A methionine, flanked by isoleucines and lysines, lies on the strands that form one side of this binding site, and a partly acidic helix forms the other. The target is the small subunit of bacterial acetolactate synthase 2, and the binder is a nanobody. Every structure and outcome here reflects how a prediction model sees the interface, with nothing measured in a laboratory.

Target sequence: MNNYKLIIMTDDRQVVLERILQVTRYRGFLINGINAQVNTGNQIATIELYVSSERPIELLIDQINKLIDIKGVKVDNKAENNSAQQHSA

Starting nanobody: EVQLVESGGGLVQPGGSLTLSCAASGSIFRALIMAWYRQAPGKKRELVAGIKGGGGTRYMDSVKGRFTISRDNAKNSVYLQMNSLRAEDTAVYYCAASYFAGSPDPDYWGQGTLVTVSS

Backbone model:
């Protein structure tokens, strides 16, 4: 079981947030937490999504990147520094 | 932290072709938006081509139809195929990576590779 924090930026937080959660759950990632904030200057939403799964995080990244309003996704996890635990996944 | 290493630059005649390559390390590559920029002497650095993790591409007008950007997520690499080269394509070409579209500057830059188009 691996834990990840994703930072996702998007233009339309209402519809996109629902789609992010749907894709995450449907693809077998357990959602441990979420925080969404809007930059008042440009109306860009930043979503912090905390997930865990036995599945590779790349599968979720690929699905999120297919969503139309996504500006990008960053994994804020030092997985390469913890590669010994990563190998069990 | 991401490290980007370009290769493939060199001297080529007008009308010729070159392929630039960029190898990325230190991050989950498929999450990165990759791009090529170029800077000619005395000019501002300009976006040449970009490619999202999902494969969507964009090009500056002067290179459309001549240049093709592509990526190989299994090899953590991005490529720029440059055909029908012209003297005005002479520049240092930079590989760049960004986490998010619309940022004013990329998050990471390579060292650059020189392309010279000359007789």
């Amino acid at each position: 079981m691996n834990n990840y924090k994703l930072i996702i930026m998007t233009d339309d937080r209402q519809v996109v947030l629902e789609r992010i959660l749907q894709v995450t759950r449907y693809r077998g990632f357990l959602i441990n937490g979420i925080n969404a904030q809007v930059n008042t200057g440009n109306q860009i939403a930043t979503i912090e999504l905390y997930v865990s799964s036995e599945r590779p995080i790349e599968l979720l990244i690929d699905q999120i990147n297919k969503l139309i309003d996504i500006k990008g996704v960053k994994v804020d996890n030092k997985a390469e520094n913890n590669s010994a635990q990563q190998h069990s996944a | 932290e991401v490290q980007l290493v370009e290769s493939g630059g060199g001297l080529v005649q007008p009308g010729g072709s070159l392929t630039l390559s960029c190898a990325a390390s230190g991050s989950i590559f498929r999450a990165l938006i990759m791009a090529w920029y170029r800077q000619a002497p005395g000019k501002k650095r300009e976006l040449v081509a970009g490619i999202k993790g999902g494969g969507g591409t964009r090009y500056m007008d002067s290179v459309k139809g001549r240049f093709t950007i592509s990526r190989d997520n299994a090899k953590n690499s991005v490529y720029l195929q440059m055909n029908s080269l012209r003297a005005e394509d002479t520049a240092v070409y930079y590989c760049a990576a960004s986490y998010f579209a619309g940022s004013p500057d990329p998050d990471y830059w390579g060292q650059g590779t020189l392309v010279t188009v000359s007789s």

Numbering runs sequentially along each chain, without an antibody scheme. In the binder's CDR1, I28 rests against target I61 and V75, and A31 against I61, while R30 lies along target E58 and forms a salt bridge with D62. In CDR3, Y99 leans on target K74, F100 covers target I7, M9, G72, V73 and K74, and A101 shares a backbone hydrogen bond with target K71. Each variant is compared with the working design, the best so far, and its substitutions are kept only if it does better.

What does F100I do in the binder's CDR3? It is predicted to weaken binding. F100 spreads across target I7, M9 and G72 through K74, whereas the isoleucine variant cannot be placed reliably. A branched side chain probably cannot cover these strands as a flat ring does.

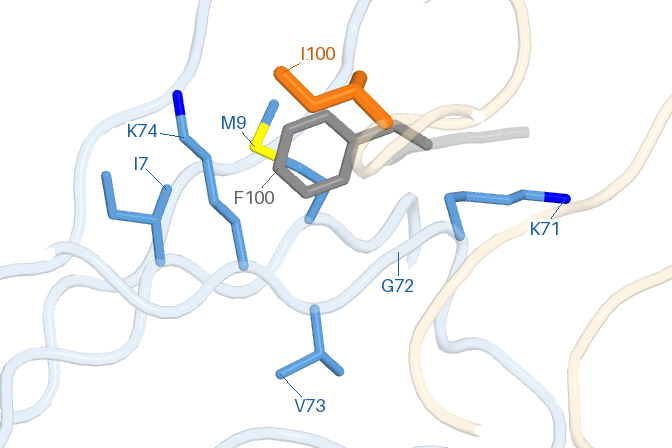
F100I, with the old side chain in gray, the new one in orange, and target I7, M9 and K71 through K74 in blue. Only one of the repeated predictions is pictured each time, with dashes for its possible hydrogen bonds; only those that persist from model to model count as bonds in the text.

How does the binder fare with R30E, Y99N and F100E together? It underperforms in silico and has no dependable pose. The substitutions reverse the charge facing target D62, remove the ring beside K74 and offer an acid to nonpolar I7 and M9. Any of them could contribute.

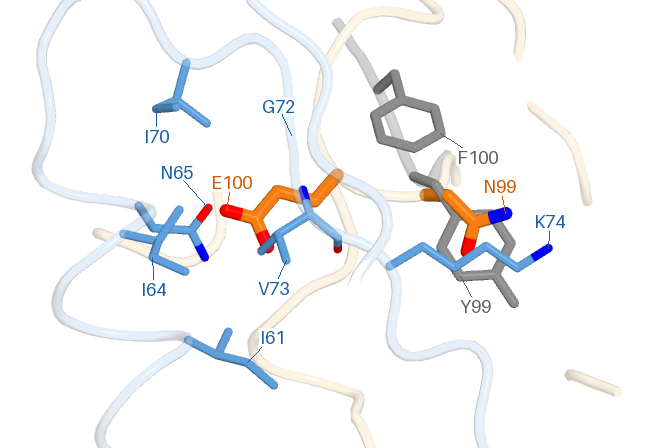
F100E and Y99N laid onto the earlier design's pose, with target residues including G72, V73 and K74.

What follows from G56H in CDR2 with G102Y and S103D in CDR3? The result is a predicted loss. None of the original residues steadily touches the target, and the variant's placement is uncertain, so contacts do not explain it.

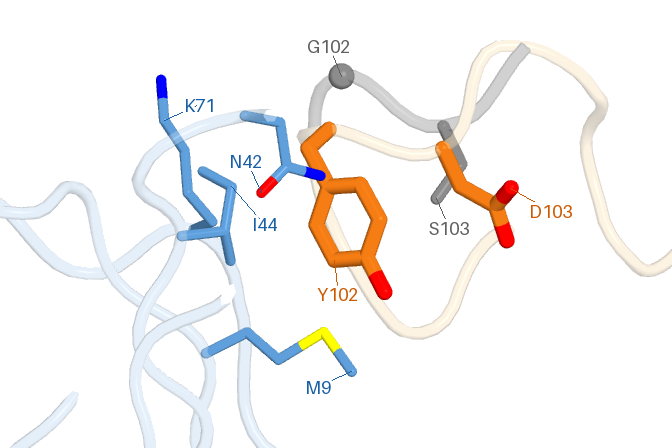
G102Y and S103D with target M9, N42, I44 and K71.

And G102F on its own? This variant is predicted to bind worse, with no reliable pose. Binder G102 has no steady contact to lose, so the cause is unclear, though a bulky ring may crowd the loop.

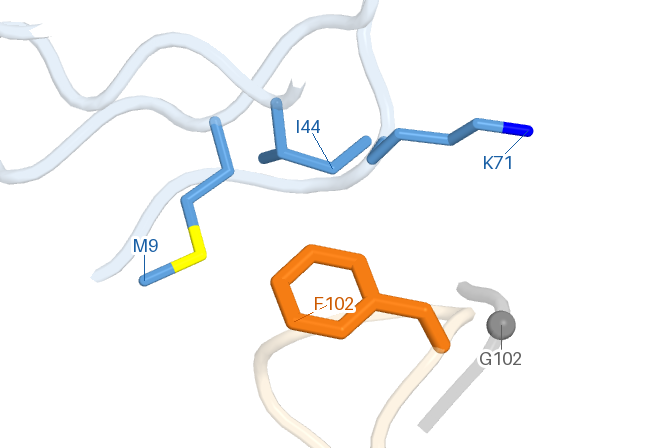
G102F with target M9, I44 and K71.

What is the effect of F100G? It is predicted to impair binding. Glycine leaves no side chain to cover target I7 and M9, and no convincing complex emerges. Together with F100I, this suggests that both the size and the shape of phenylalanine matter.

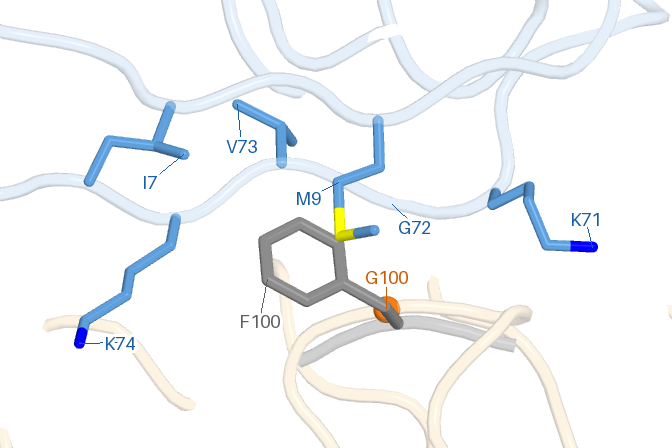
F100G laid onto the earlier design's pose, with target I7, M9 and K71 through K74.

How do S27R and R30Q perform in CDR1? The pair underperforms in silico. Binder S27 has no regular partner, but R30 pairs with target D62, a salt bridge that neutral glutamine cannot make. That may explain the unsettled pose, although neither substitution is tested alone.

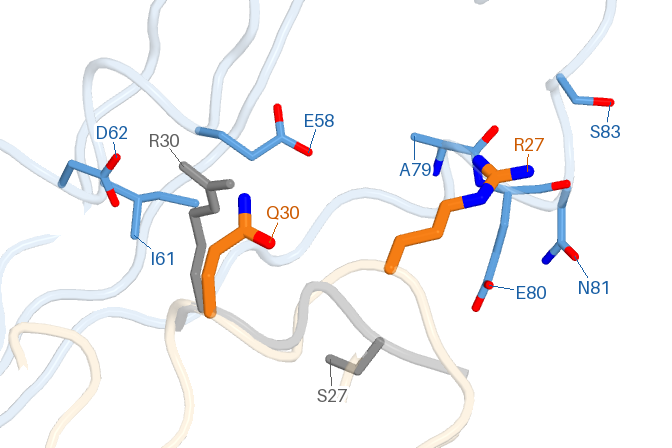
R30Q and S27R laid onto the earlier design's pose, with target residues including E58, I61 and D62.

What happens with Y99Q in CDR3? Binding is predicted to weaken. Tyrosine lies against target K74, and with glutamine the binder has no clear placement. An aromatic face can support the long hydrocarbon stem of a lysine, which a flexible amide probably does less well.

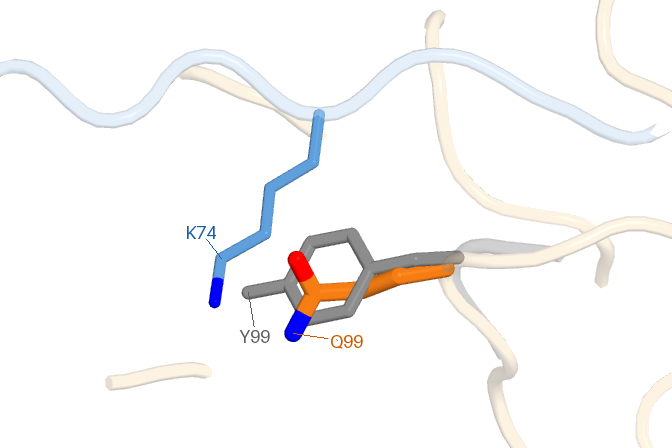
Y99Q laid onto the earlier design's pose, with target K74.

What about the shorter amide, Y99N? This is a predicted loss too. The ring that meets target K74 is gone and the pose is again uncertain, suggesting that hydrogen-bonding ability alone does not replace tyrosine.

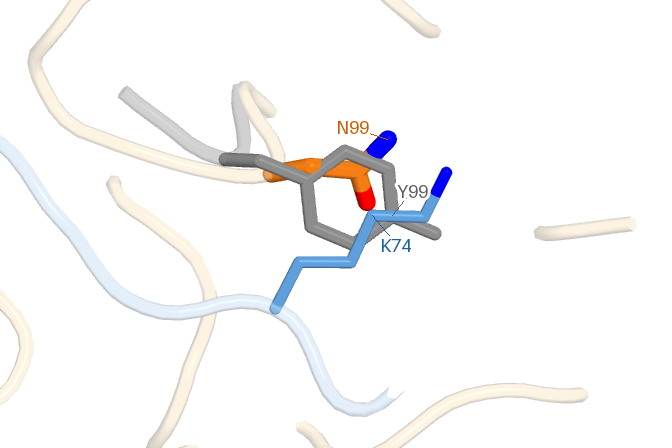
Y99N laid onto the earlier design's pose, with target K74.

How does I28Y in CDR1 compare? It outperforms the starting nanobody in silico and becomes the working design. Tyrosine keeps isoleucine's contacts with target I61 and V75 and also reaches I57 and E58. The larger side chain appears to cover more of the largely nonpolar patch where helix meets strand.

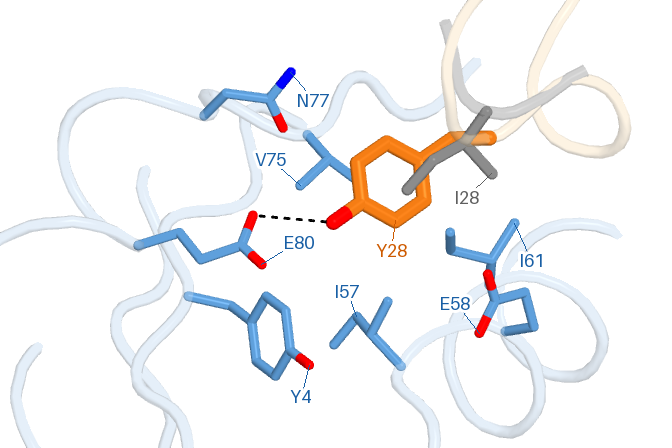
I28Y with target residues including I57, E58, I61 and V75.

What comes of G53A with F100Y? The predicted loss is large. In the working design, binder G53 only grazes target N65, while F100 sits over target I7 through M9 and K71 through K74. The variant has no trustworthy pose. The added hydroxyl may suit that snug site poorly, or alanine may strain CDR2, and the two effects cannot be separated.

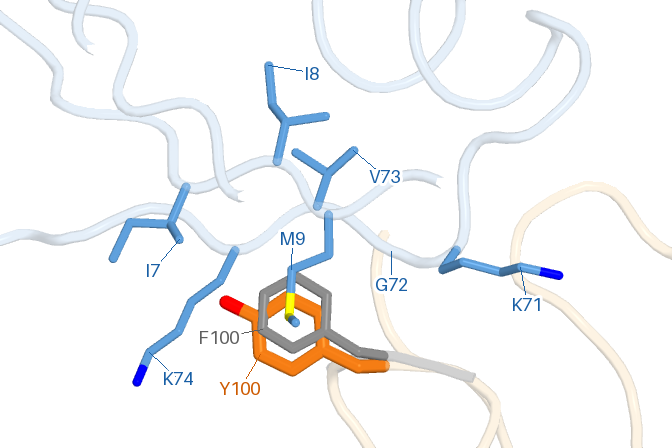
F100Y with target I7, I8, M9 and K71 through K74.

How does the binder respond to A31V and Y99R? It is predicted to bind far worse. Binder A31 now fits against target I61 and V73, where valine may be too bulky, and arginine would replace the ring beside target K74 with a like charge. With no reliable pose, both explanations remain inferences.

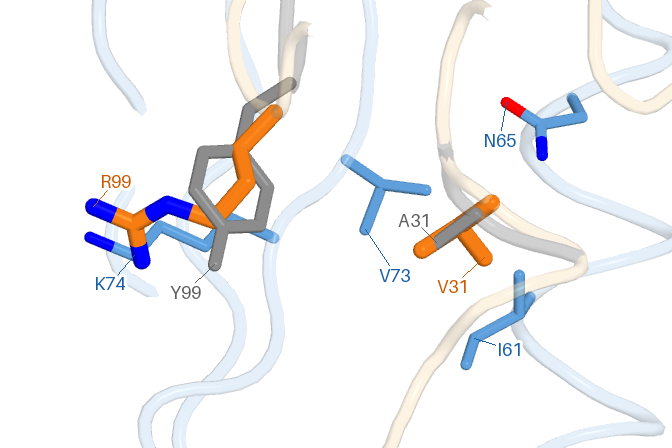
A31V and Y99R laid onto the earlier design's pose, with target I61, N65, V73 and K74.

What does A101S do in CDR3? Predicted binding is essentially unchanged, so the working design keeps alanine. Serine preserves the backbone-to-backbone hydrogen bond with target K71 and trades alanine's packing for another hydrogen bond to the K71 backbone. The exchange seems roughly even.

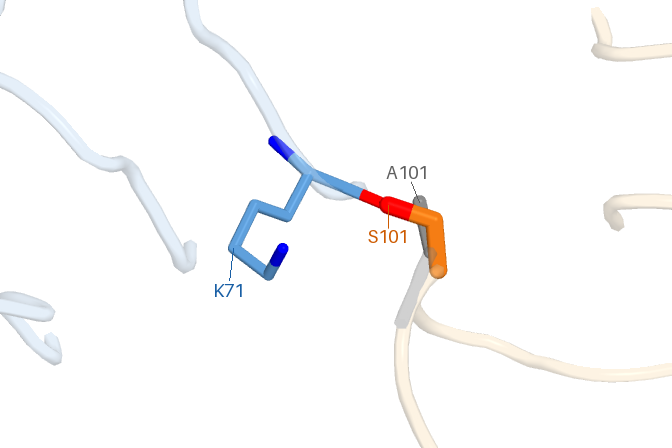
A101S with target K71.

Where do Y28I, R30S and G56R lead? Together they are predicted to impair binding. Isoleucine keeps target E58, I61 and V75 but loses I57. Binder S30 retains the backbone hydrogen bond that R30 now makes to target N65, yet gives up arginine's packing and replaces the D62 salt bridge with a hydrogen bond. Binder R56 only brushes target I68, so the reduced CDR1 contacts are the likelier cause.

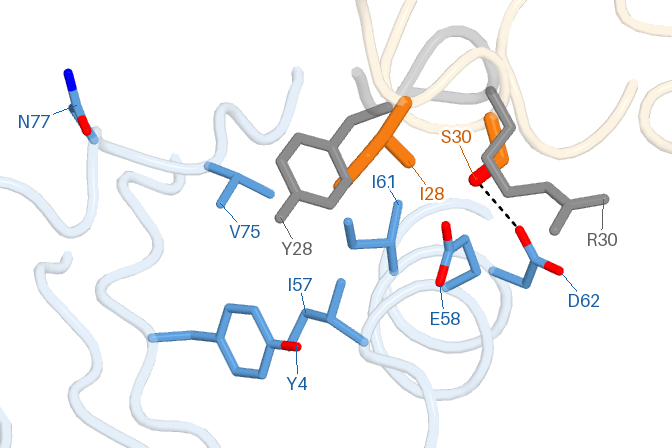
Y28I and R30S with target residues including I57, E58, I61, D62 and V75.

What do G54S and G56R do in CDR2? They are predicted to strengthen binding, and both join Y28 in the working design. Contacts do not explain why: binder position 54 skims target N65 before and after, and position 56 has no steady partner in either case. Neither substitution can be credited alone.

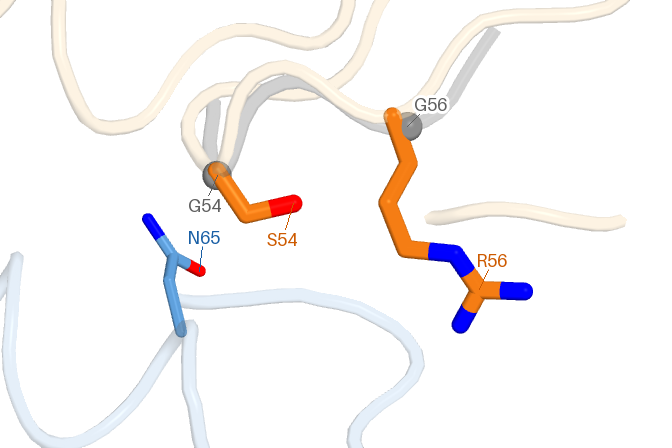
G54S and G56R with target N65.

How does Y99D fare? It underperforms by a wide margin in silico. Aspartate could in principle pair with target K74, but no credible pose replaces the one in which tyrosine lies along that lysine. As with the amides, the missing ring surface seems to be what counts.

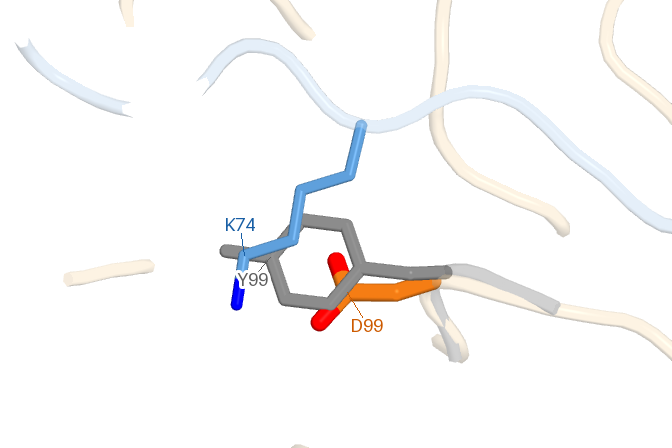
Y99D with target K74.

What results from A101S, G102N and D105E in CDR3? This is a predicted gain, and all three enter the working design. Binder S101 again hydrogen-bonds to the backbone of target K71, and N102 settles against that lysine, where glycine made no steady contact. Binder E105, like D105, has no regular partner, while R30 gains packing against target D62. Since A101S alone was neutral earlier, N102 is a plausible contributor, though it is never isolated.

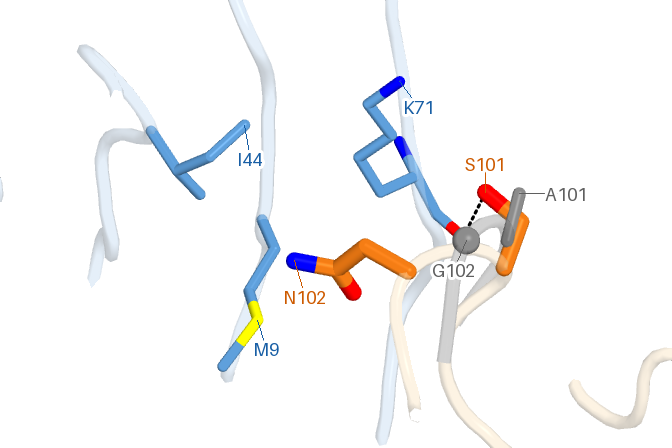
A101S and G102N with target M9, I44 and K71.

What is the outcome of Y28G, S54G and Y108I? Binding is predicted to weaken sharply, and the pose becomes uncertain. Binder Y28 covers target I57, I61 and V75, whereas S54 hardly reaches target N65 and Y108 has no steady contact. Removal of the Y28 ring is the most obvious suspect, but the other substitutions may add to it.

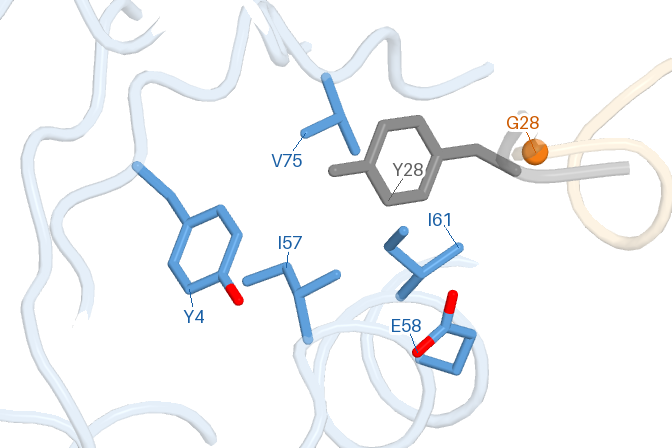
Y28G with target Y4, I57, E58, I61 and V75.

How do S54T and Y99K compare with the working design? They bring a large predicted loss, with no dependable placement. Binder S54 has only a glancing contact with target N65, while Y99K removes the ring and sets a positive charge beside target K74. That fits the other variants at position 99, although threonine's share is unknown.

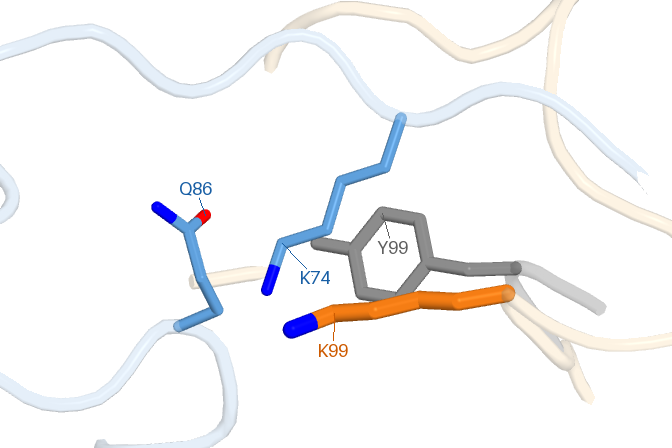
Y99K laid onto the earlier design's pose, with target K74 and Q86.

The best design overall carries I28Y, G54S, G56R, A101S, G102N and D105E. It is predicted to bind far better than the starting nanobody, and its interface is modelled with moderate confidence.

Final nanobody: EVQLVESGGGLVQPGGSLTLSCAASGSYFRALIMAWYRQAPGKKRELVAGIKGSGRTRYMDSVKGRFTISRDNAKNSVYLQMNSLRAEDTAVYYCAASYFSNSPEPDYWGQGTLVTVSS

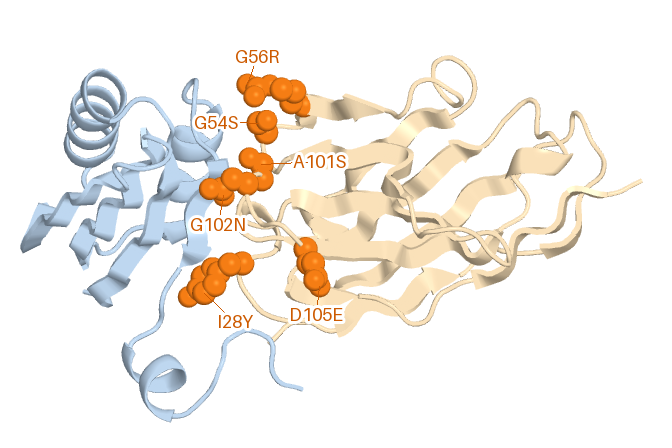
The final complex, with the target in pale blue, the binder in pale orange and side chains that differ from the start as orange spheres.

Against this target, the predictions favor an interface built on three aromatic binder residues. Y28 covers target I57, I61 and V75, Y99 lies along target K74, and F100 spans target I7, M9 and K71 through K74. Around them, the favored design has arginine at 30 for the salt bridge to target D62 and a small alanine at 31 against target I61 and V73. Either alanine or serine at 101 keeps the backbone bond to target K71. N102, which also meets that lysine, is favored as part of a group with S101 and E105, and S54 and R56 are favored as a pair without a clear structural reason.

The predictions argue most directly against an amide or aspartate at binder position 99, isoleucine or glycine at 100, and phenylalanine at 102. On the less certain evidence of combined substitutions, they also discourage shrinking Y28, replacing R30, enlarging A31, placing a positive charge at 99, and putting an acid or even a tyrosine at 100.